A tryptophan on a loop marks the binding site of this bacterial DUF4276 family protein, alongside helices that mix nonpolar and charged side chains.

Target sequence: MPCIIPIVEGQGERDAVPLLLRRILHQHQLWHWSAARPIAAGNLNKLKKKLGQFVTYAQKKKDCGGILILLDLDDGCPAEEAADLAEQVRSLYLRSPVAIVFAHREYEAWFLASMEVIARNNADRFPANLKYEGDVEGRRGVKEWLTHQMPPGQKYKPAVDQAGFTNLIDIDLARQRSRSFRRLYHAVQKLVQMSDNSPIVSP

Starting minibinder: GEARKQALMEALAATMHAINQGFLNQIMRADDEQDAIENDNSLGEEEKKRRIEEKGRIIEMYKEKVYMALELESALLEQIANLP

Structure prediction before any mutation:
């Protein structure tokens, strides 16, 4: 059974990303694909310094059918950074296709794109009618914004909340409201289409 | 036949329910308990550390259960896809 091997930033994404990829794969009707336990790279700079090591390690995972690099990009252009990283990946010996997706600003911006669904299912933490107005990819400090919406003494904790909130993402709303989420959505499909020795998939 | 497919579909639904309504909720509950322990000024620091570490192991156990359930879901979907 072929699987996507995610390379992600930290532990919150290690727990959340398999849940999200499973649901995206199912929406593409790719029932026989899975998502493996992600490799945590820390950040973009740490990934770039050991890029060959991370990619080689990912390719050795059982049933690797494709590699998804998914990291936050606080500053800069996601398309330009993805293209720059793709050139570095292209210089490696690849046995599987590689897709590169940056969450613009933060991964948590995708929660803003489904904020009303998340709030409705977490009435002990958020006002039941909470909705995010405006461009979800234009906000900096999304983790702090989420905490501000909660009662005093509560805060958003990636290590325990990121997986649960990710499982509540409305994929259709996120596609409608976030360009970087649309890139993720299509990158998953392209990885599967190119699973036989294709070297690079870029947004 | 149909009885085998129905059993696989019920197992799939139970697996998804265990993730969505079980394991993820248990992680959040254990985190809430860690916060309560940290804020309990009647406990000594060594006892706080011991109890927080115990809850941390529970959190990691449920995270592993989520991964195992995702693997089971994939196996069930593969079996359903291979039915005649």
């Amino acid at each position: 059974m072929p699987c996507i091997i995610p390379i992600v930033e930290g532990q919150g994404e290690r727990d959340a990303v398999p849940l999200l990829l499973r649901r995206i794969l199912h929406q593409h009707q790719l029932w026989h694909w899975s998502a493996a336990r992600p490799i945590a790279a820390g950040n973009l700079n740490k990934l770039k310094k050991k890029l060959g090591q991370f990619v080689t390690y990912a390719q050795k995972k059982k049933d690797c059918g494709g590699i998804l690099i998914l990291l936050d990009l606080d500053d800069g252009c996601p398309a330009e950074e993805a293209a720059d990283l793709a050139e570095q990946v292209r210089s490696l010996y690849l046995r599987s296709p590689v897709a590169i997706v940056f969450a613009h600003r933060e991964y948590e911006a995708w929660f803003l794109a489904s904020m009303e669904v998340i709030a409705r299912n977490n009435a002990d933490r958020f006002p039941a009618n909470l909705k995010y107005e405006g461009d979800v990819e234009g906000r900096r400090g999304v983790k702090e914004w989420l905490t501000h919406q909660m009662p005093p003494g509560q805060k958003y904790k990636p290590a325990v909340d990121q997986a649960g909130f990710t499982n509540l993402i409305d994929i259709d709303l996120a596609r409608q409201r976030s360009r970087s989420f649309r890139r993720l959505y299509h990158a998953v499909q392209k990885l599967v289409q190119m699973s036989d020795n294709s070297p690079i998939v870029s947004p | 036949g149909e009885a085998r497919k129905q059993a696989l579909m019920e197992a799939l639904a139970a697996t998804m329910h265990a993730i969505n309504q079980g394991f993820l909720n248990q992680i959040m509950r254990a985190d809430d308990e860690q916060d309560a322990i940290e804020n309990d000024n009647s406990l000594g620091e060594e006892e706080k550390k011991r109890r927080i570490e115990e809850k941390g192991r529970i959190i990691e156990m449920y995270k592993e259960k989520v991964y195992m359930a995702l693997e089971l879901e994939s196996a069930l979907l593969e079996q359903i896809a291979n039915l005649p």

All structures and outcomes here come from a computational model, so they are plausible predictions that no measurement has checked.

The binder starts with two helices against the target. On helix 1, N20 and L24 meet target N167, while D31 and D35 pair with target K157. On helix 2, K63, E64 and E73 form salt bridges, L70 lies against target L19, and L77 reaches the tryptophan, W31. Each mutant is compared with the parent sequence, meaning the best design so far.

What does D32V/E78R, one swap on each helix, do?

Prediction: Binding is expected to be much stronger. Binder D32 only grazes target R125, whereas valine rests against it, and position 78 keeps its contact with target M1. Binder L24 and M28 also gain contacts along target A163 to F165. Helix 1 may sit more snugly, though neither swap can be credited alone. This becomes the parent sequence.

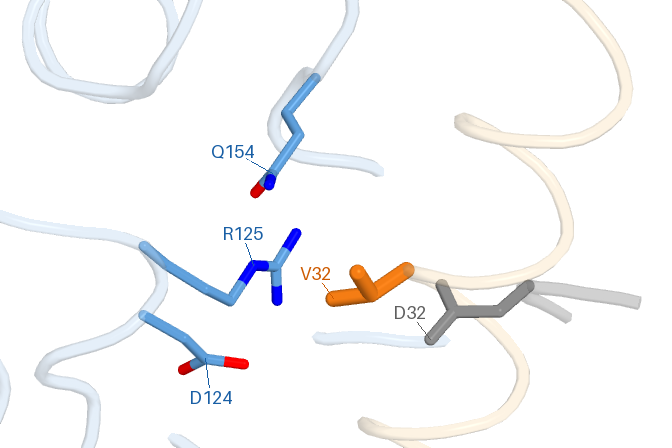
D32V near target D124, R125 and Q154, with the old side chain gray, the new one orange and target residues blue. Dashes in these pictures mark polar contacts in a single prediction; some don't hold up in repeat predictions, and the text doesn't count them.

How does I19V/K63A/L70F/E73K, mostly on helix 2, fare?

Prediction: It scores far below the parent sequence. The model cannot place this mutant reliably, so only the old contacts offer clues. Alanine cannot keep binder K63's salt bridge to target D15, and E73K puts a positive charge where target R22 had an acidic partner.

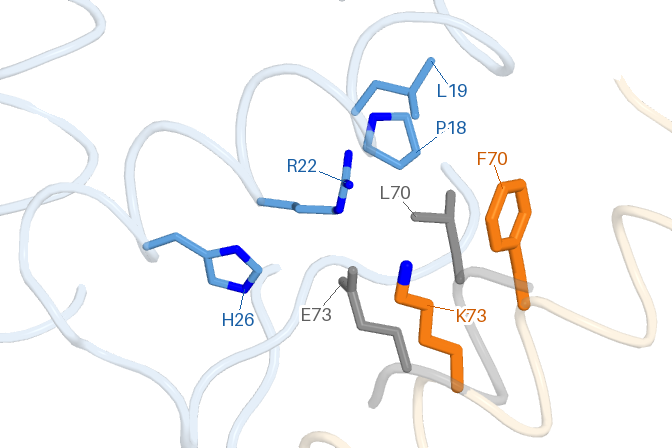
E73K and L70F overlaid on the parent pose, with target P18, L19, R22 and H26.

What follows from N39A on helix 1?

Prediction: The swap is tolerated, with no clear change. Binder N39 hydrogen-bonds to the backbone of target G153, while alanine makes no lasting contact, suggesting that this bond adds little. The parent sequence keeps N39.

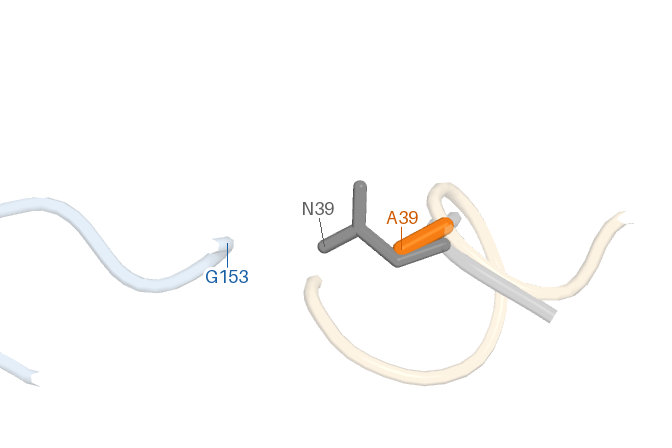
N39A beside target G153.

How does helix 2 respond to L70Y/E73I?

Prediction: The modelled interface deteriorates sharply. Tyrosine keeps leucine's contacts with target L19 and R22 and adds a hydrogen bond to N167, but isoleucine gives up the salt bridge to R22. The binder shifts, and its L24 loses target L19, A163 and N167. Either the added bulk or the missing charge could be responsible.

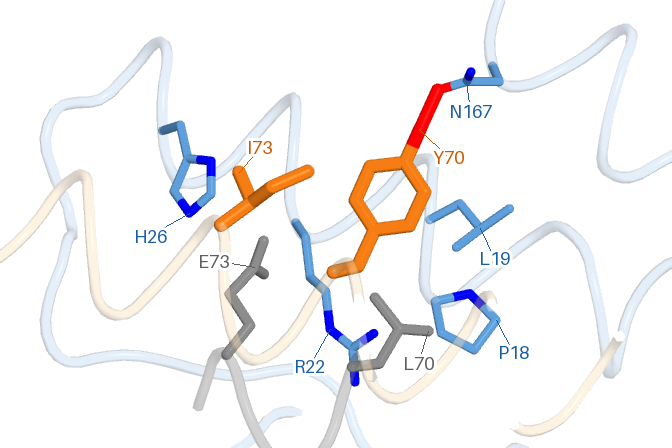
L70Y and E73I with target L19, R22, H26 and N167.

What happens with M28Y/V66Y/L70W/E73Q, spanning both helices?

Prediction: This mutant is expected to bind far more weakly. No dependable pose emerges. In the parent sequence, M28 lies on target G164 and F165, L70 on target L19 and R22, and V66 just reaches L19. Three aromatic rings may overfill these spaces, and neutral Q73 cannot form a salt bridge with target R22.

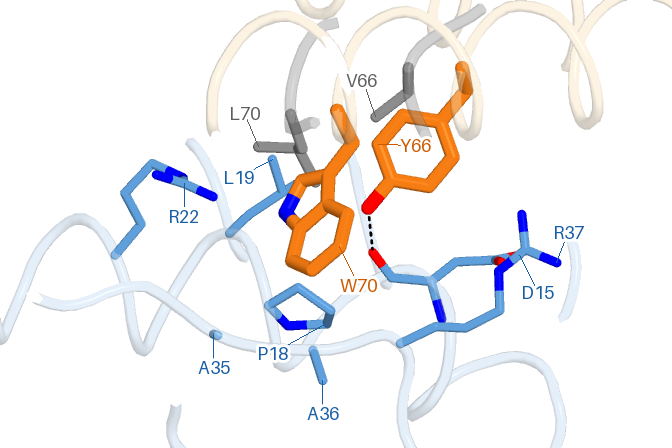
L70W and V66Y with target D15, P18, L19, R22 and R37.

Does L24M, on helix 1, make a difference?

Prediction: The swap is highly damaging in the model. Methionine still touches target L19 and A163 but loses leucine's contact with N167. Both side chains are nonpolar, so leucine's branched shape probably matters, although this small change in contacts hardly explains so large a drop.

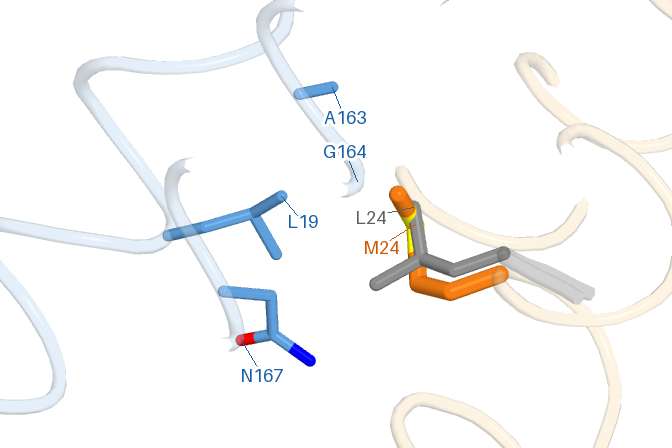
L24M among target L19, A163, G164 and N167.

Where does M28R/D31L/E73K/S74N, two swaps per helix, rank?

Prediction: It falls far below the parent sequence. Its placement is uncertain, but the swaps remove the binder acids that pair with target R125 and K157 (D31) and R22 (E73). They also add two positive charges, which those basic residues may repel. Binder S74 had little contact to lose.

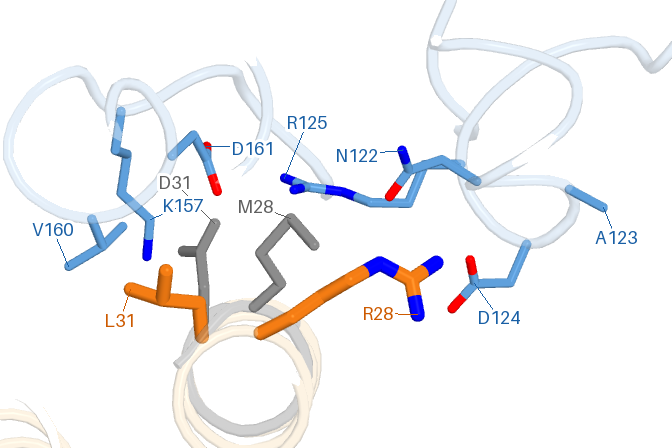
D31L and M28R overlaid on the parent pose, with target N122, R125, K157, V160 and D161.

What is the effect of I19Q/D31F on helix 1?

Prediction: Computed binding is much weaker. Binder position 19 stays marginal, while F31 trades salt bridges with target R125 and K157 for nonpolar contact with A159 and V160. The binder moves, its I27 leaving target V160 and its M28 leaving G164, perhaps because the ring needs too much room.

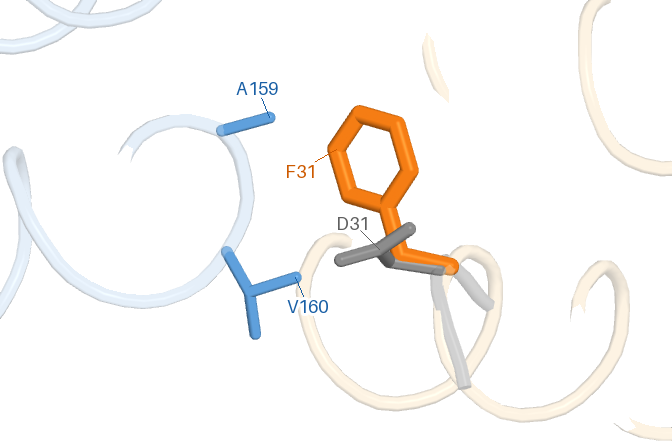
D31F with target A159 and V160, the old binder overlaid on the new pose.

What comes of M16R/D31G/Y67F/L70H, across both helices?

Prediction: The modelled interface improves. In a shifted pose, binder G31 hydrogen-bonds through its backbone to target K157. Removing aspartate costs salt bridges but may relieve repulsion from target D161. Binder F67 adds target P18 to its contact with R37, H70 keeps target L19 and R22, and R16 has no stable partner. The contributions cannot be separated here, and all four swaps enter the parent sequence.

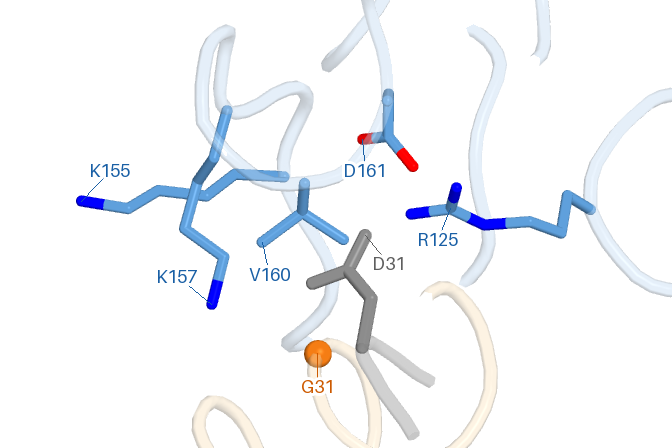
D31G with target R125, K155, K157, V160 and D161.

How does L24E/V32R/Q34F/E64N, mostly on helix 1, compare?

Prediction: It scores below the parent sequence. Binder E24 loses leucine's contacts with target G164 and N167, and R32 brings a like charge near target R125. Binder F34 touches target K157 without the former hydrogen bond, while N64 reduces the salt bridge with target R37 to a hydrogen bond. A new pairing of binder E38 with K157 apparently cannot compensate.

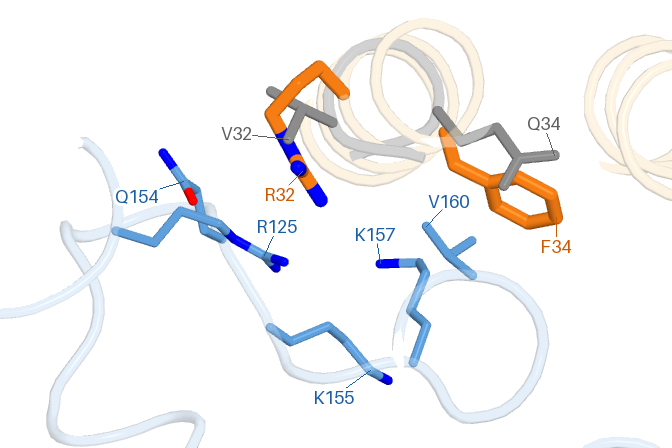
V32R and Q34F with target R125, Q154 and K157.

What do two glutamines on helix 1, L24Q/G31Q, bring?

Prediction: Much weaker binding is expected. Binder Q24 loses target G164 and N167, and Q31 lies against target K157 and V160 without glycine's backbone hydrogen bond. Binder N20 also loses its bond to N167, suggesting that the disturbance spreads along the helix.

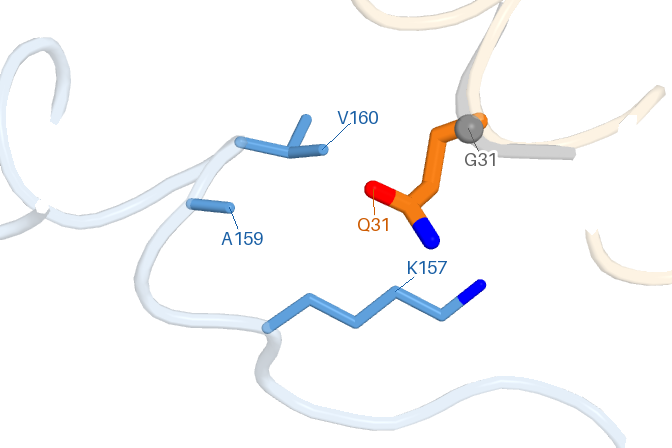
G31Q with target K157, A159 and V160, the old binder overlaid on the new pose.

How does the model treat L24Y/D35I/H70K/L77I, on both helices?

Prediction: The combination is severely damaging. The binder adopts a different pose, in which positions 24, 70 and 77 make no sustained contact. Its D35 had engaged target Q154, K155 and K157, whereas I35 lies on another patch, around F54 and Y57. Changing so many interface residues at once probably undoes the original fit.

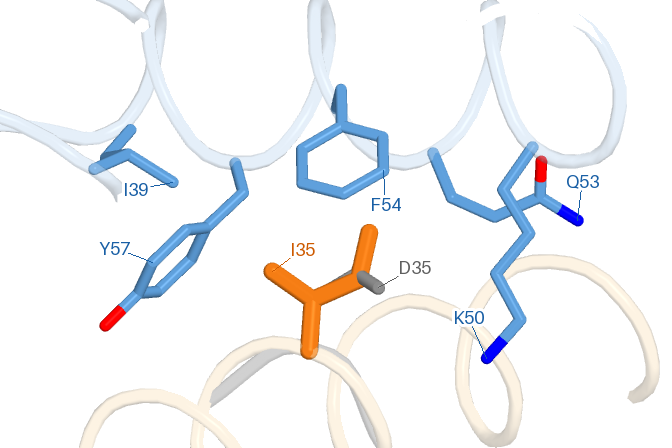
D35I with target K50, Q53, F54 and Y57, the old binder overlaid on the new pose.

What does H70L, a return to leucine on helix 2, do?

Prediction: The mutant is expected to bind more tightly. Both residues touch target L19 and R22, but with leucine, binder L24 regains target L19 and binder M28 returns to G164 and F165. An aliphatic side chain seems to suit this spot, implying that the earlier four-swap gain came despite histidine. L70 joins the parent sequence.

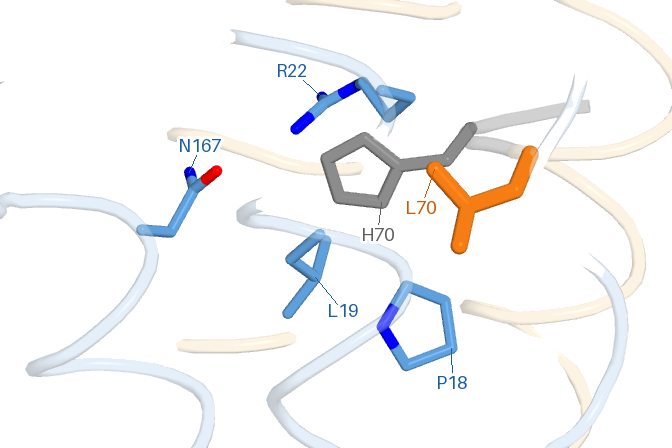
H70L with target P18, L19, R22 and N167.

What changes with M28Q on helix 1?

Prediction: The mutant scores about level with the parent sequence. Methionine's packing against target G164 and F165 gives way to hydrogen bonds with target N122 and R125, apparently an even trade. M28 stays.

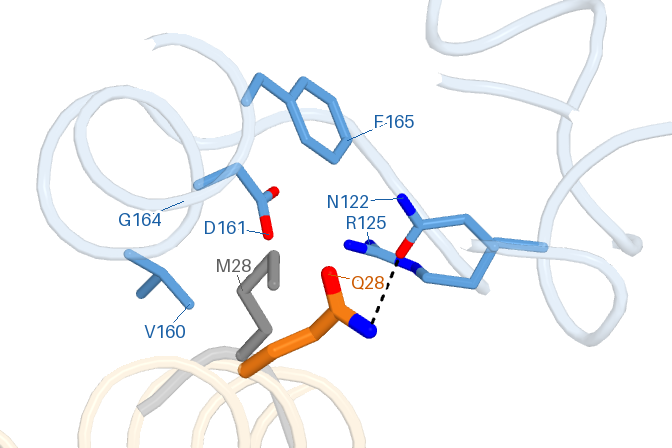
M28Q with target N122, R125, G164 and F165.

How does L24Q on helix 1 behave alone?

Prediction: Modelled binding is weaker. Leucine nestles among target L19, A163, G164 and N167, whereas glutamine only brushes the first three. Binder M28 also slips off target G164 and F165. A polar amide seems a poor substitute for leucine's nonpolar surface here.

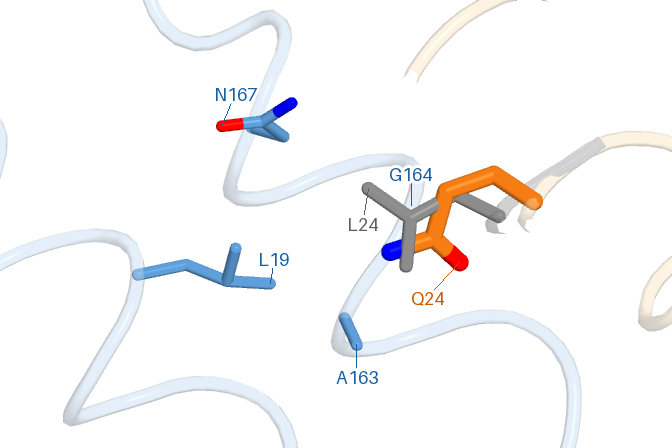
L24Q among target L19, A163, G164 and N167.

What results from I19L/F67Y, one swap on each helix?

Prediction: The pair is tolerated, scoring about the same. The binder's new leucine makes fuller contact with target L19. Tyrosine keeps target R37 and hydrogen-bonds to the backbone of target R14, but loses P18. These changes may offset each other, and neither swap is kept.

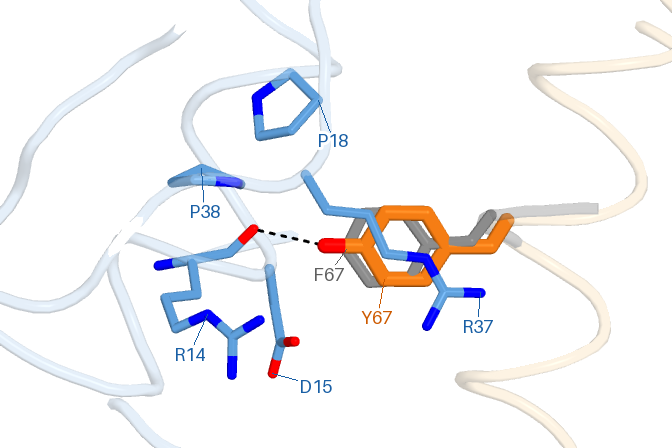
F67Y with target R14, P18, R37 and P38.

The best design overall carries M16R/D31G/D32V/Y67F/E78R and is predicted to bind far more tightly than the start, with a confidently modelled interface.

Final sequence: GEARKQALMEALAATRHAINQGFLNQIMRAGVEQDAIENDNSLGEEEKKRRIEEKGRIIEMYKEKVFMALELESALLRQIANLP

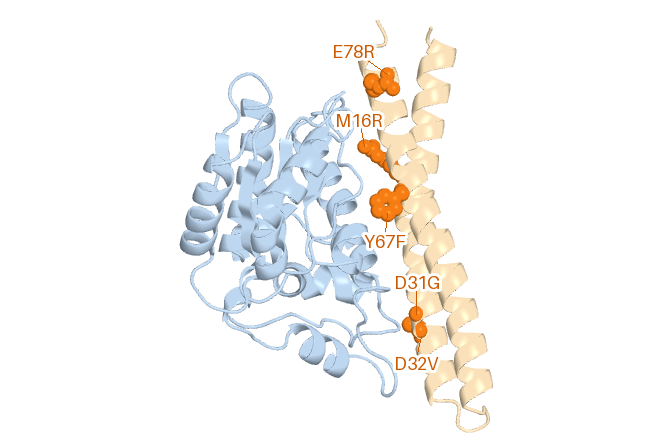
The final complex, with the target pale blue, the binder pale orange and side chains that differ from the start as orange spheres.

The predictions favor a binder with leucines at 24 and 70, both against target L19. Single swaps support this: methionine and glutamine score below leucine at 24, as does histidine at 70. Around them, binder I27 covers target V160, an aromatic ring at 67 meets target R37, and L77 and A81 lie against target W31.

The favored designs also keep complementary charges, pairing binder D35, K63, E64 and E73 with target K157, D15, R37 and R22, respectively. Glycine at binder position 31, valine at 32 and arginine at 78 accompany gains, though none of these choices is tested alone. There is more freedom at 28, which accepts methionine or glutamine, and at 39, which accepts alanine.

The predictions argue most directly against replacing binder L24. Less certainly, because the evidence comes from combined swaps, they disfavor large rings at 70, bulky side chains at 31 and losing the acid at 73.